The target was the carrier domain of linear gramicidin synthase subunit C from Brevibacillus parabrevis.

Target sequence: APRTPTEEMVANIWAQLLSVEKIGVHDDFFERGGHSLLATQAISRLRQAFGVELPLRMLFDHPTTAAISTQIASLL

Starting antibody Fv, with heavy (HC) and light (LC) chains each numbered sequentially: VH: QVQLVQSGAEVKKPGASVKVSCKASGYTFTSYFLNWVRQAPGQGLEWMGDIFPGIGETQYDKKFQGRVTMTRDTSISTAYMELSRLRSDDTAVYYCAREEIYLGRLLGLDVWGQGTTVTVSS VL: DIQMTQSPSFLSASVGDRVTITCRASQGISKRLAWYQQKPEKAPKRLIYAASNLQSGVPSRFSGSGSGTEFTLTISSLQPEDFATYYCQQVAKLPSTFGQGTKLEIK

A model of the two together, with the target as the first chain:
Amino acid sequence: APRTPTEEMVANIWAQLLSVEKIGVHDDFFERGGHSLLATQAISRLRQAFGVELPLRMLFDHPTTAAISTQIASLL
Amino acid sequence: QVQLVQSGAEVKKPGASVKVSCKASGYTFTSYFLNWVRQAPGQGLEWMGDIFPGIGETQYDKKFQGRVTMTRDTSISTAYMELSRLRSDDTAVYYCAREEIYLGRLLGLDVWGQGTTVTVSS
Amino acid sequence: DIQMTQSPSFLSASVGDRVTITCRASQGISKRLAWYQQKPEKAPKRLIYAASNLQSGVPSRFSGSGSGTEFTLTISSLQPEDFATYYCQQVAKLPSTFGQGTKLEIK
Repeated sequence: APRTPTEEMVANIWAQLLSVEKIGVHDDFFERGGHSLLATQAISRLRQAFGVELPLRMLFDHPTTAAISTQIASLL
Repeated sequence: QVQLVQSGAEVKKPGASVKVSCKASGYTFTSYFLNWVRQAPGQGLEWMGDIFPGIGETQYDKKFQGRVTMTRDTSISTAYMELSRLRSDDTAVYYCAREEIYLGRLLGLDVWGQGTTVTVSS
Repeated sequence: DIQMTQSPSFLSASVGDRVTITCRASQGISKRLAWYQQKPEKAPKRLIYAASNLQSGVPSRFSGSGSGTEFTLTISSLQPEDFATYYCQQVAKLPSTFGQGTKLEIK
């Protein structure tokens, strides 16, 4: 389960894009059905939601809710 | 078959710019990072930056920031690297290379262009 | 930046020898490492991805191992066509970086 507001928001975005009901904080975006097109949409939503300049590459390097949330927090 | 074909050799003077093209075929151009790597004579491989052609987003090594521009034209599956204010130490072979992706994992450069020799001489 | 250090820089060996090239990362990179072979006047060719997975079409005498900061490329029985320069590359963090290369000469 998400442990922070940042993780909760990321998990919700993942769940919406992947058409699943729930996303765990260690679930990998790509292992849960993500692909390059969805990755570009995910980054767009994260940039909008958090107001940060999050590079697309960051999702490929940090594909879990927990990992990408840590990166987002460092940019806030 | 996956293939990257680069433009031909260039001879330039210091202060000029060079633009190298890289035409992709045999795969979905917009779905993979494309990297630019150079190699000066007798030297090792040097990563310059990448582009994700689907949205045109780039990342550059800070060494080239301000002098390099990477672009693409998705209608012809072609990427470009332009390096400005050339110096003699920019003499190198410039490669484009596709970064393999599997289940979101970046696995290194599985397909390389043939290389473009750029010579900068006074 | 993550520095990649290869050893040795030069290696001379005989056909049939077992050859080992090492690559050391300045920070942990898990298994996010690739190995390349480059012959003179040619583009590099990927041999190994994810530290230990052999690229399709690469002879089985090539193998890779390691995780974290220490990695090896092994050629179990050196052939004349293995004359080349070998590079490692970390793909864990930008800027992506290569080792300085190992030039292998066949005696």

Every structure and outcome here reflects how a prediction model saw the interface, and none was measured in a lab.

The first candidate combined HC Gly104→Ile and HC Arg105→Tyr in CDR-H3, and was predicted to diminish binding sharply. The glycine had grazed target Phe30 and Phe60, while the arginine had formed a salt bridge with target Glu31. With both replaced, the model could not place the antibody confidently. Added bulk or lost charge could have been responsible, and the starting sequence remained the working design.

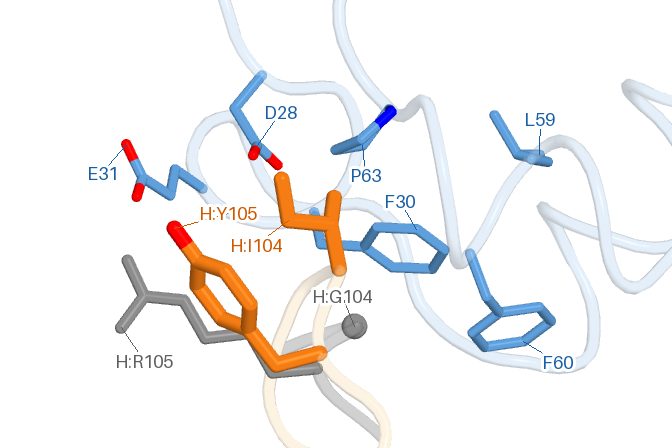
HC Gly104→Ile and Arg105→Tyr laid onto the earlier pose near target Phe30, Glu31 and Phe60, with old side chains gray, new ones orange and target residues blue. In every panel, a dashed line is a polar contact in that particular model; the text goes by what most predictions agree on, which may be fewer bonds.

LC Arg32→Ser, in CDR-L1, was expected to hurt binding. The arginine had donated a hydrogen bond to the backbone of target Asp61, and the serine version had no reliable binding orientation. A short, neutral side chain may have been a poor substitute for a long, positive one beside this acidic residue. The mutation was dropped.

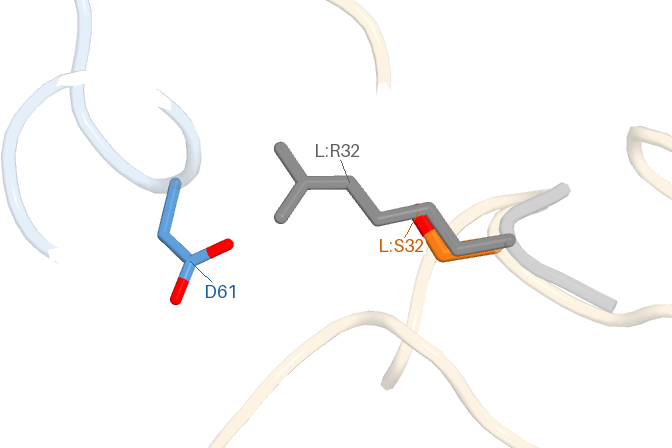
LC Arg32→Ser beside target Asp61.

Pairing HC Ile101→Phe in CDR-H3 with LC Lys93→Ser in CDR-L3 left predicted binding about the same. The phenylalanine rested against target Phe60 just as the isoleucine had, suggesting that either hydrophobic shape could serve. The serine brushed target Asp61, where the lysine had made no lasting contact, but the backbone hydrogen bond from LC Val91 to target Arg57 disappeared. Neither mutation was kept.

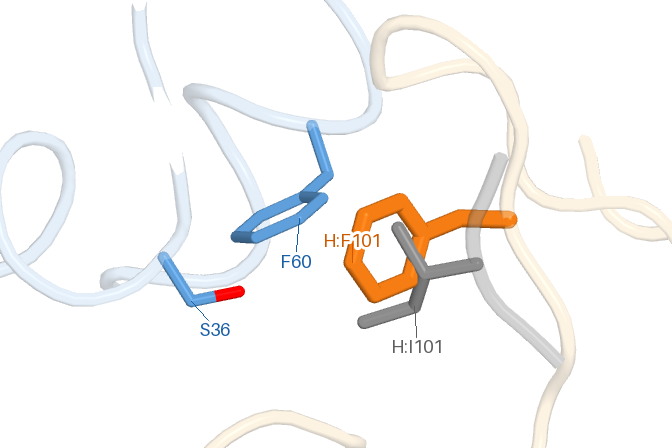
HC Ile101→Phe with target Ser36 and Phe60.

With HC Glu57→Asp in CDR-H2 and HC Ile101→Tyr in CDR-H3, the antibody was about as likely to bind as before, by the model. Although shorter, aspartate preserved the salt bridge to target Arg47, along with the backbone hydrogen bond and packing at target Leu56. Tyrosine still met target Phe60 and added a hydrogen bond to target Ser36, while HC Ile55 gained contact with Leu56.

Elsewhere, hydrogen bonds were lost from HC Ser31 to target Ser36, from LC Arg32 to target Asp61, and from LC Val91 to target Arg57. Gains and losses may have cancelled, and the working design stayed as it was.

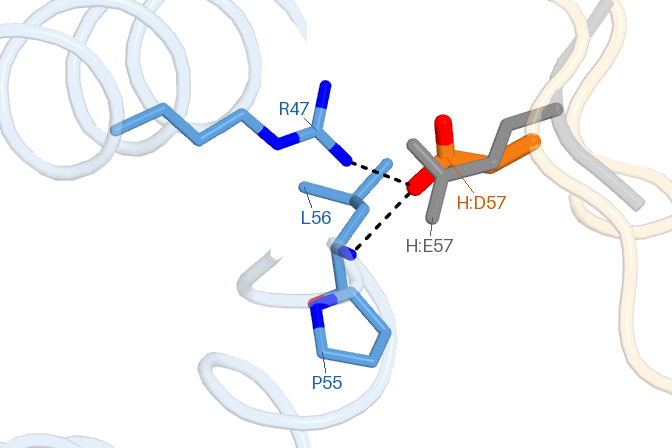
HC Glu57→Asp among target Arg47, Pro55 and Leu56.

HC Ile55→Leu, in CDR-H2, made binding less likely in the model's view. Isoleucine had sat against target Thr40, whereas leucine gave no dependable complex. The two are equally large and similarly hydrophobic, so the position of the branch may have mattered to the fit. Isoleucine stayed.

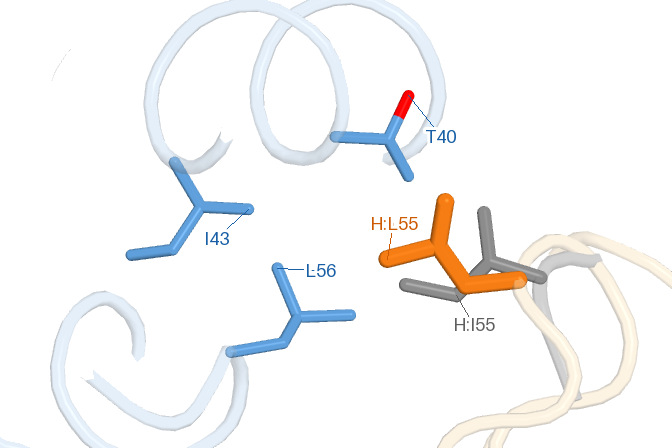
HC Ile55→Leu near target Thr40, Ile43 and Leu56.

Next came HC Leu103→Val and HC Arg105→Lys, both in CDR-H3, which together were predicted to boost binding. Leucine had only skimmed target Phe30, but valine settled against both Phe30 and Glu31. Lysine gave up the arginine's salt bridge to target Glu31 for a faint contact with target Asp28, and LC Arg32 lost its hydrogen bond to target Asp61.

Closer packing by the compact valine may have outweighed those polar losses, though neither mutation was tested alone. Both entered the working design.

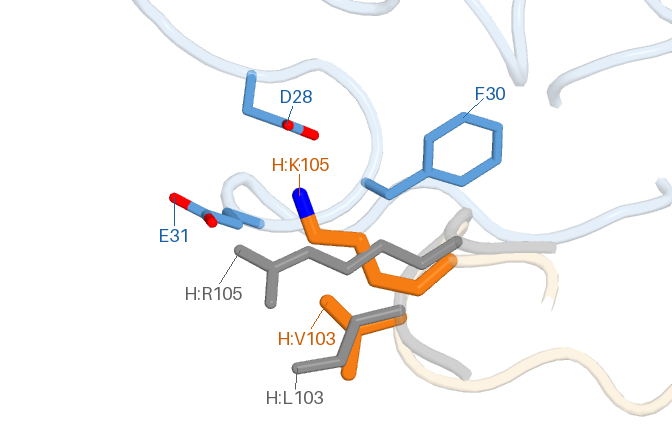
HC Leu103→Val and Arg105→Lys alongside target Asp28, Phe30 and Glu31.

On that background, HC Gly104→Asp was expected to hurt binding badly. Glycine's light contact with target Phe30 and Phe60 gave way to a complex the model could not resolve with confidence. A carboxylate is a poor partner for aromatic faces, but since the earlier isoleucine candidate had also suffered, a need for space or for glycine's backbone freedom seemed the broader explanation. Glycine was retained.

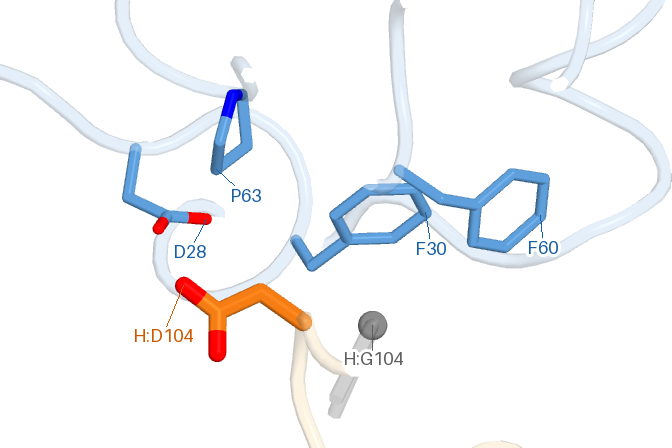
HC Gly104→Asp with target Asp28, Phe30, Phe60 and Pro63.

A CDR-H2 candidate carrying HC Ile55→His and HC Glu57→Leu was far less likely to bind, by the model. The isoleucine had contacted target Thr40, and the glutamate had paired with target Arg47, lain against Pro55 and Leu56, and accepted a hydrogen bond from the Leu56 backbone. No convincing arrangement emerged without them. Leucine's side chain can make neither polar interaction, although the more polar histidine could also have contributed. Both were discarded.

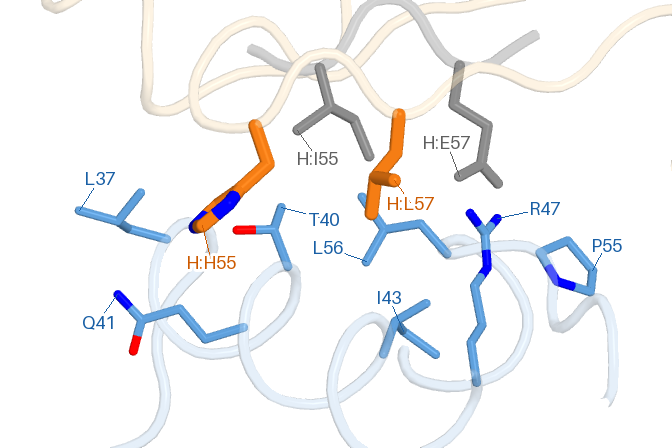
HC Ile55→His and Glu57→Leu near target Thr40, Arg47, Pro55 and Leu56.

In the same loop, HC Glu57→Met with HC Gln59→Asn was predicted to diminish binding greatly. The glutamine had made only glancing contact with target Pro55, while the glutamate had held target Arg47 and Leu56. The candidate's placement was uncertain, and it was set aside. Losing the carboxylate looked the likelier cause, because the aspartate candidate had held level, but the pairing left that unproven.

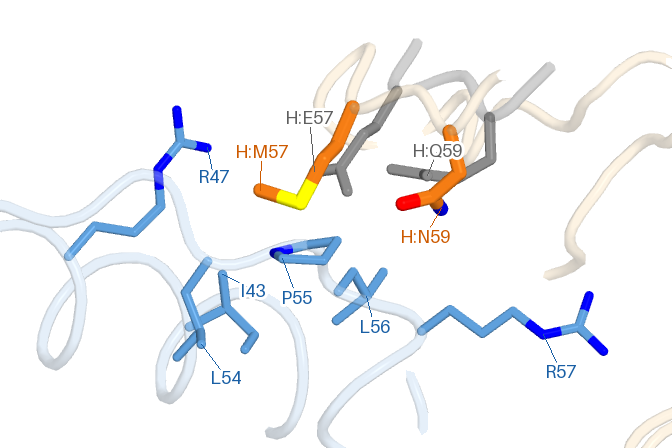
HC Glu57→Met and Gln59→Asn beside target Arg47, Pro55, Leu56 and Arg57.

For HC Gly104→Pro plus HC Leu106→Gly in CDR-H3, the prediction was a large loss of binding. The leucine had nestled against target Arg57 and Phe60, with the glycine lying lightly by Phe30 and Phe60. Afterwards the model found no trustworthy fit. Proline restricts the backbone and glycine offers no side chain for packing, so either mutation could have undone the loop's fit. Neither was carried forward.

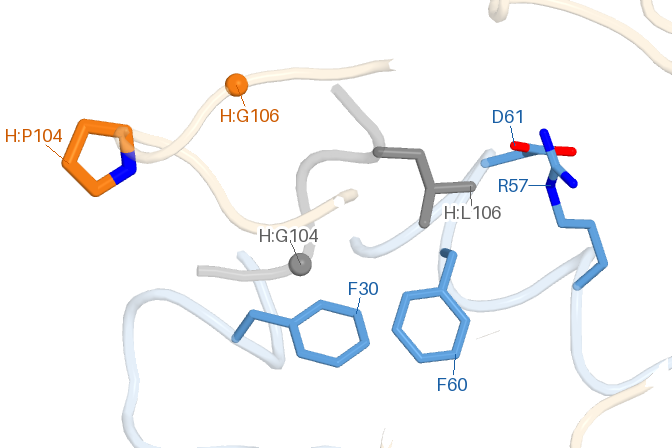
HC Gly104→Pro and Leu106→Gly laid onto the earlier pose, with target Phe30, Arg57, Phe60 and Asp61.

LC Arg32→Lys, in CDR-L1, was expected to help binding and joined the working design. By this stage the arginine had no consistent contact with the target, whereas lysine just reached target Asp61. Taken with the serine result, this suggested that a positive charge suited the spot and that lysine presented it better. So faint a contact did not fully explain the gain.

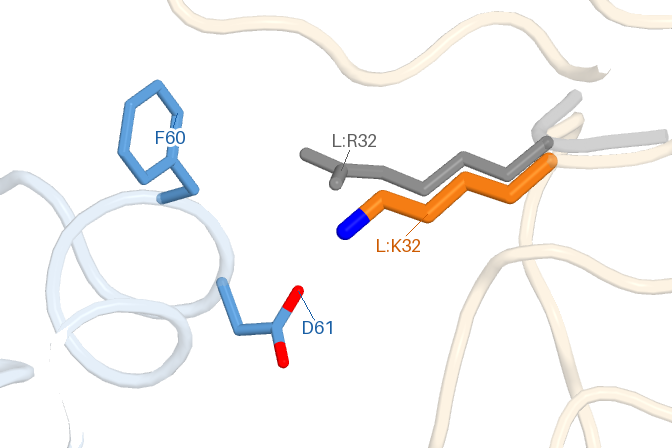
LC Arg32→Lys next to target Phe60 and Asp61.

Introducing HC Glu57→Tyr in CDR-H2 and HC Val103→Tyr in CDR-H3 made binding much less likely, according to the model. Glutamate had engaged target Arg47, Pro55 and Leu56, and valine had fitted against target Phe30 and Glu31. The tyrosine version could not be positioned reliably and was rejected. It removed a charge and added bulk at both sites, and these effects could not be separated.

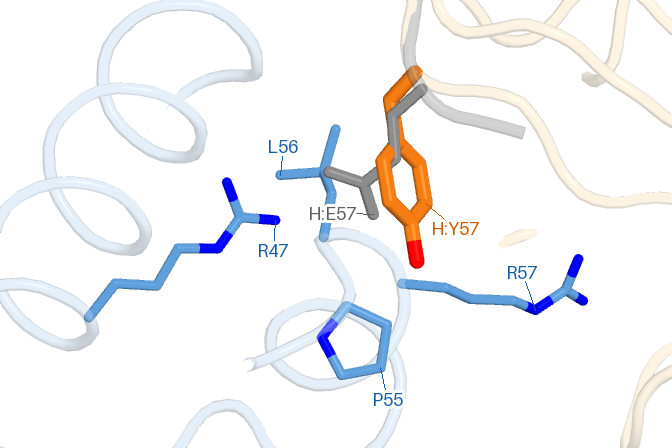
HC Glu57→Tyr among target Arg47, Pro55, Leu56 and Arg57.

HC Phe33→Met in CDR-H1, together with HC Ile55→Tyr in CDR-H2, was expected to hurt binding severely. The phenylalanine ring had spanned target Leu56, Arg57 and Phe60, while the isoleucine had touched target Thr40 and Leu56. No clear binding mode remained. Flexible methionine may have covered the patch less well, or tyrosine may have crowded its site. The working design was unchanged.

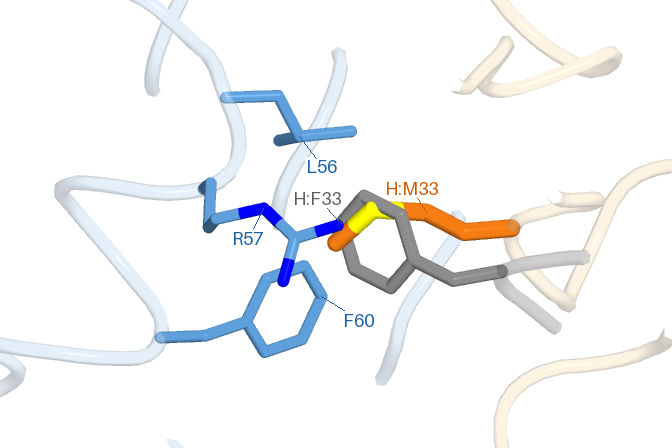
HC Phe33→Met with target Leu56, Arg57 and Phe60.

The candidate with HC Ile101→Val in CDR-H3 and LC Val91→Asn in CDR-L3 was more likely to bind, by the model, and became the working design. Valine kept the isoleucine's contact with target Phe60. Asparagine kept the hydrogen bond to target Arg57, which used the antibody's backbone and so could survive a new side chain. HC Glu57, meanwhile, stopped leaning on target Pro55. These contacts did not account for the improvement, and neither mutation could be credited alone.

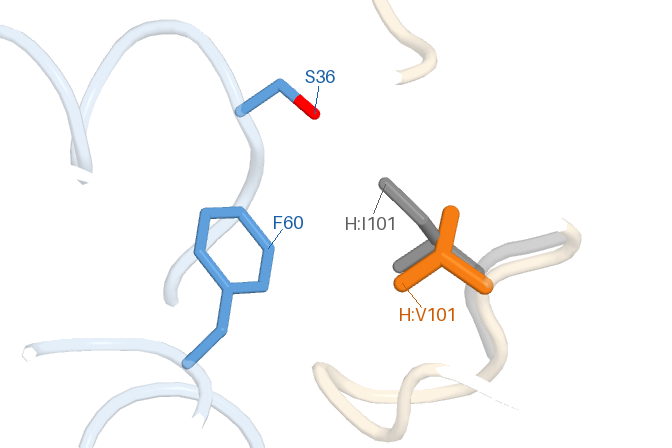
HC Ile101→Val near target Ser36 and Phe60.

Within CDR-H3, HC Val103→Tyr and HC Leu106→Trp were predicted to diminish binding steeply. Valine had lain against target Phe30 and Glu31, and leucine against target Arg57 and Phe60. With large aromatic rings at both positions, the model lost confidence in the complex, perhaps because the loop had too little room against the target's helices. The smaller residues stayed.

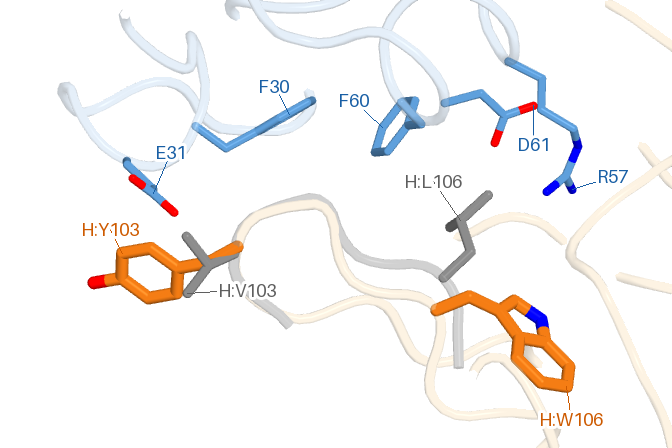
HC Val103→Tyr and Leu106→Trp alongside target Phe30, Glu31, Arg57 and Phe60.

HC Phe52→Glu, in CDR-H2, left the antibody far less likely to bind in the prediction. The ring had covered target Thr40 and Leu56, and glutamate yielded no well-defined interface. Burying a charge against a largely nonpolar patch is costly, which, along with the lost packing, probably explained the result. Phenylalanine was kept.

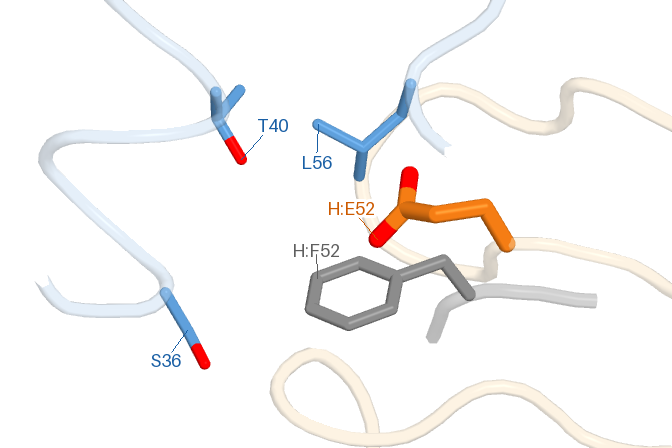
HC Phe52→Glu beside target Ser36, Thr40 and Leu56.

The CDR-H3 mutation HC Gly104→Met was expected to do great harm to binding. Where glycine had sat at the edge of target Phe30 and Phe60, methionine left the antibody without a credible placement, and it was not adopted. Methionine usually suits aromatic neighbours, so this strengthened the inference that the position needed glycine's small size or flexibility.

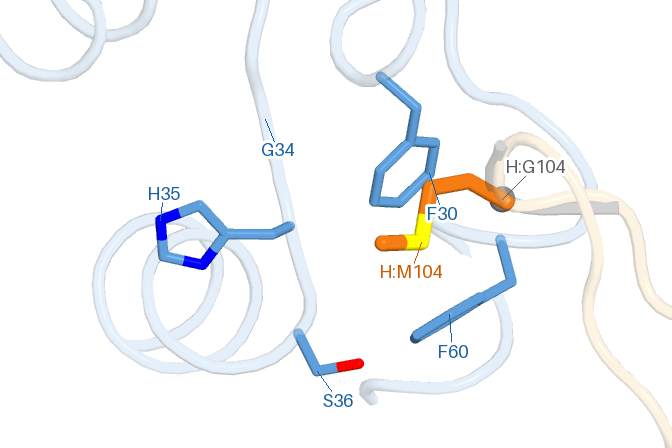
HC Gly104→Met with target Phe30, His35, Ser36 and Phe60.

LC Leu94→Met, in CDR-L3, made little difference to predicted binding. Methionine lay along target Arg57 as leucine had, suggesting that either could cover the arginine's nonpolar stem. A salt bridge from HC Glu99 to Arg57, present in the starting design, reappeared without an evident benefit. Leucine remained in place.

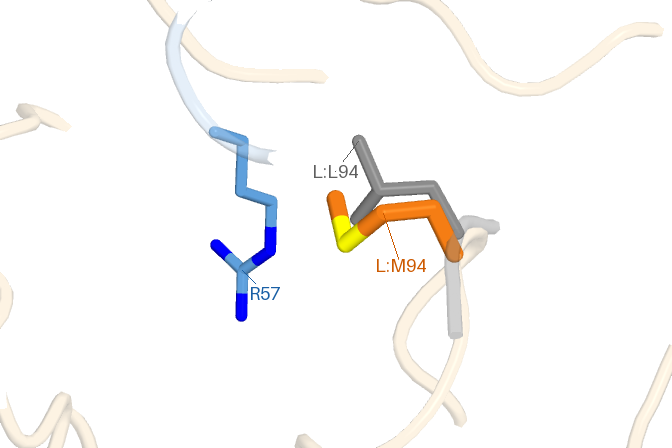
LC Leu94→Met next to target Arg57.

The best design overall carried HC Ile101→Val, Leu103→Val and Arg105→Lys, with LC Arg32→Lys and Val91→Asn. By the model it was far more likely to bind than the starting antibody, and its interface was predicted with confidence.

Final sequence: VH: QVQLVQSGAEVKKPGASVKVSCKASGYTFTSYFLNWVRQAPGQGLEWMGDIFPGIGETQYDKKFQGRVTMTRDTSISTAYMELSRLRSDDTAVYYCAREEVYVGKLLGLDVWGQGTTVTVSS VL: DIQMTQSPSFLSASVGDRVTITCRASQGISKKLAWYQQKPEKAPKRLIYAASNLQSGVPSRFSGSGSGTEFTLTISSLQPEDFATYYCQQNAKLPSTFGQGTKLEIK

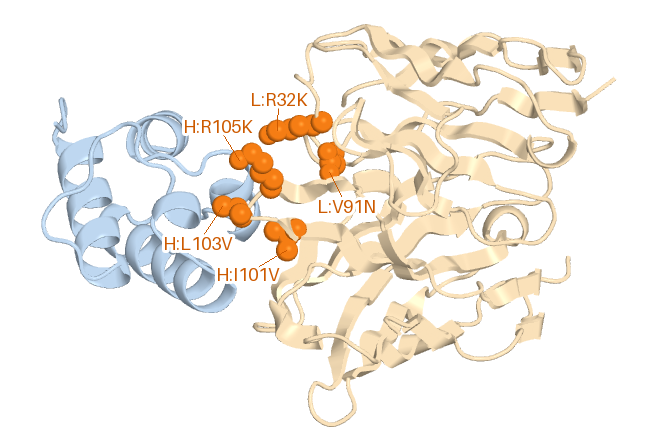
The whole final complex, with the target pale blue, the antibody pale orange and side chains that differ from the start as orange spheres.

For this target, the predictions favored hydrophobic cover over the helical surface formed by Thr40, Leu56, Arg57 and Phe60. Aromatic HC Phe33 and Phe52 supplied it together with aliphatic HC Ile55, HC Leu106 and LC Leu94. In CDR-H3, compact HC Val101 and Val103 met target Phe60 and Phe30 respectively, and glycine was preferred at HC 104. There was some latitude at HC 101, where candidates with aromatic rings held level, and at LC 94, which accepted methionine.

Around that core, the predictions favored an acidic side chain at HC 57 for target Arg47 and the Leu56 backbone. Lysine suited LC 32 near target Asp61, and HC Lys105 formed a salt bridge with target Glu31 in the final complex. Backbone hydrogen bonds joined HC Ser31 to target Ser36 and LC Asn91 to target Arg57.

The clearest things to avoid, judging by predictions for single mutations, were replacing HC Gly104, putting an acid at HC 52, swapping HC Ile55 for leucine and shortening LC 32 to serine. Paired mutations also argued, less directly, against removing the acid at HC 57, giving up the ring at HC 33, or putting large aromatics at HC 55, 103 and 106.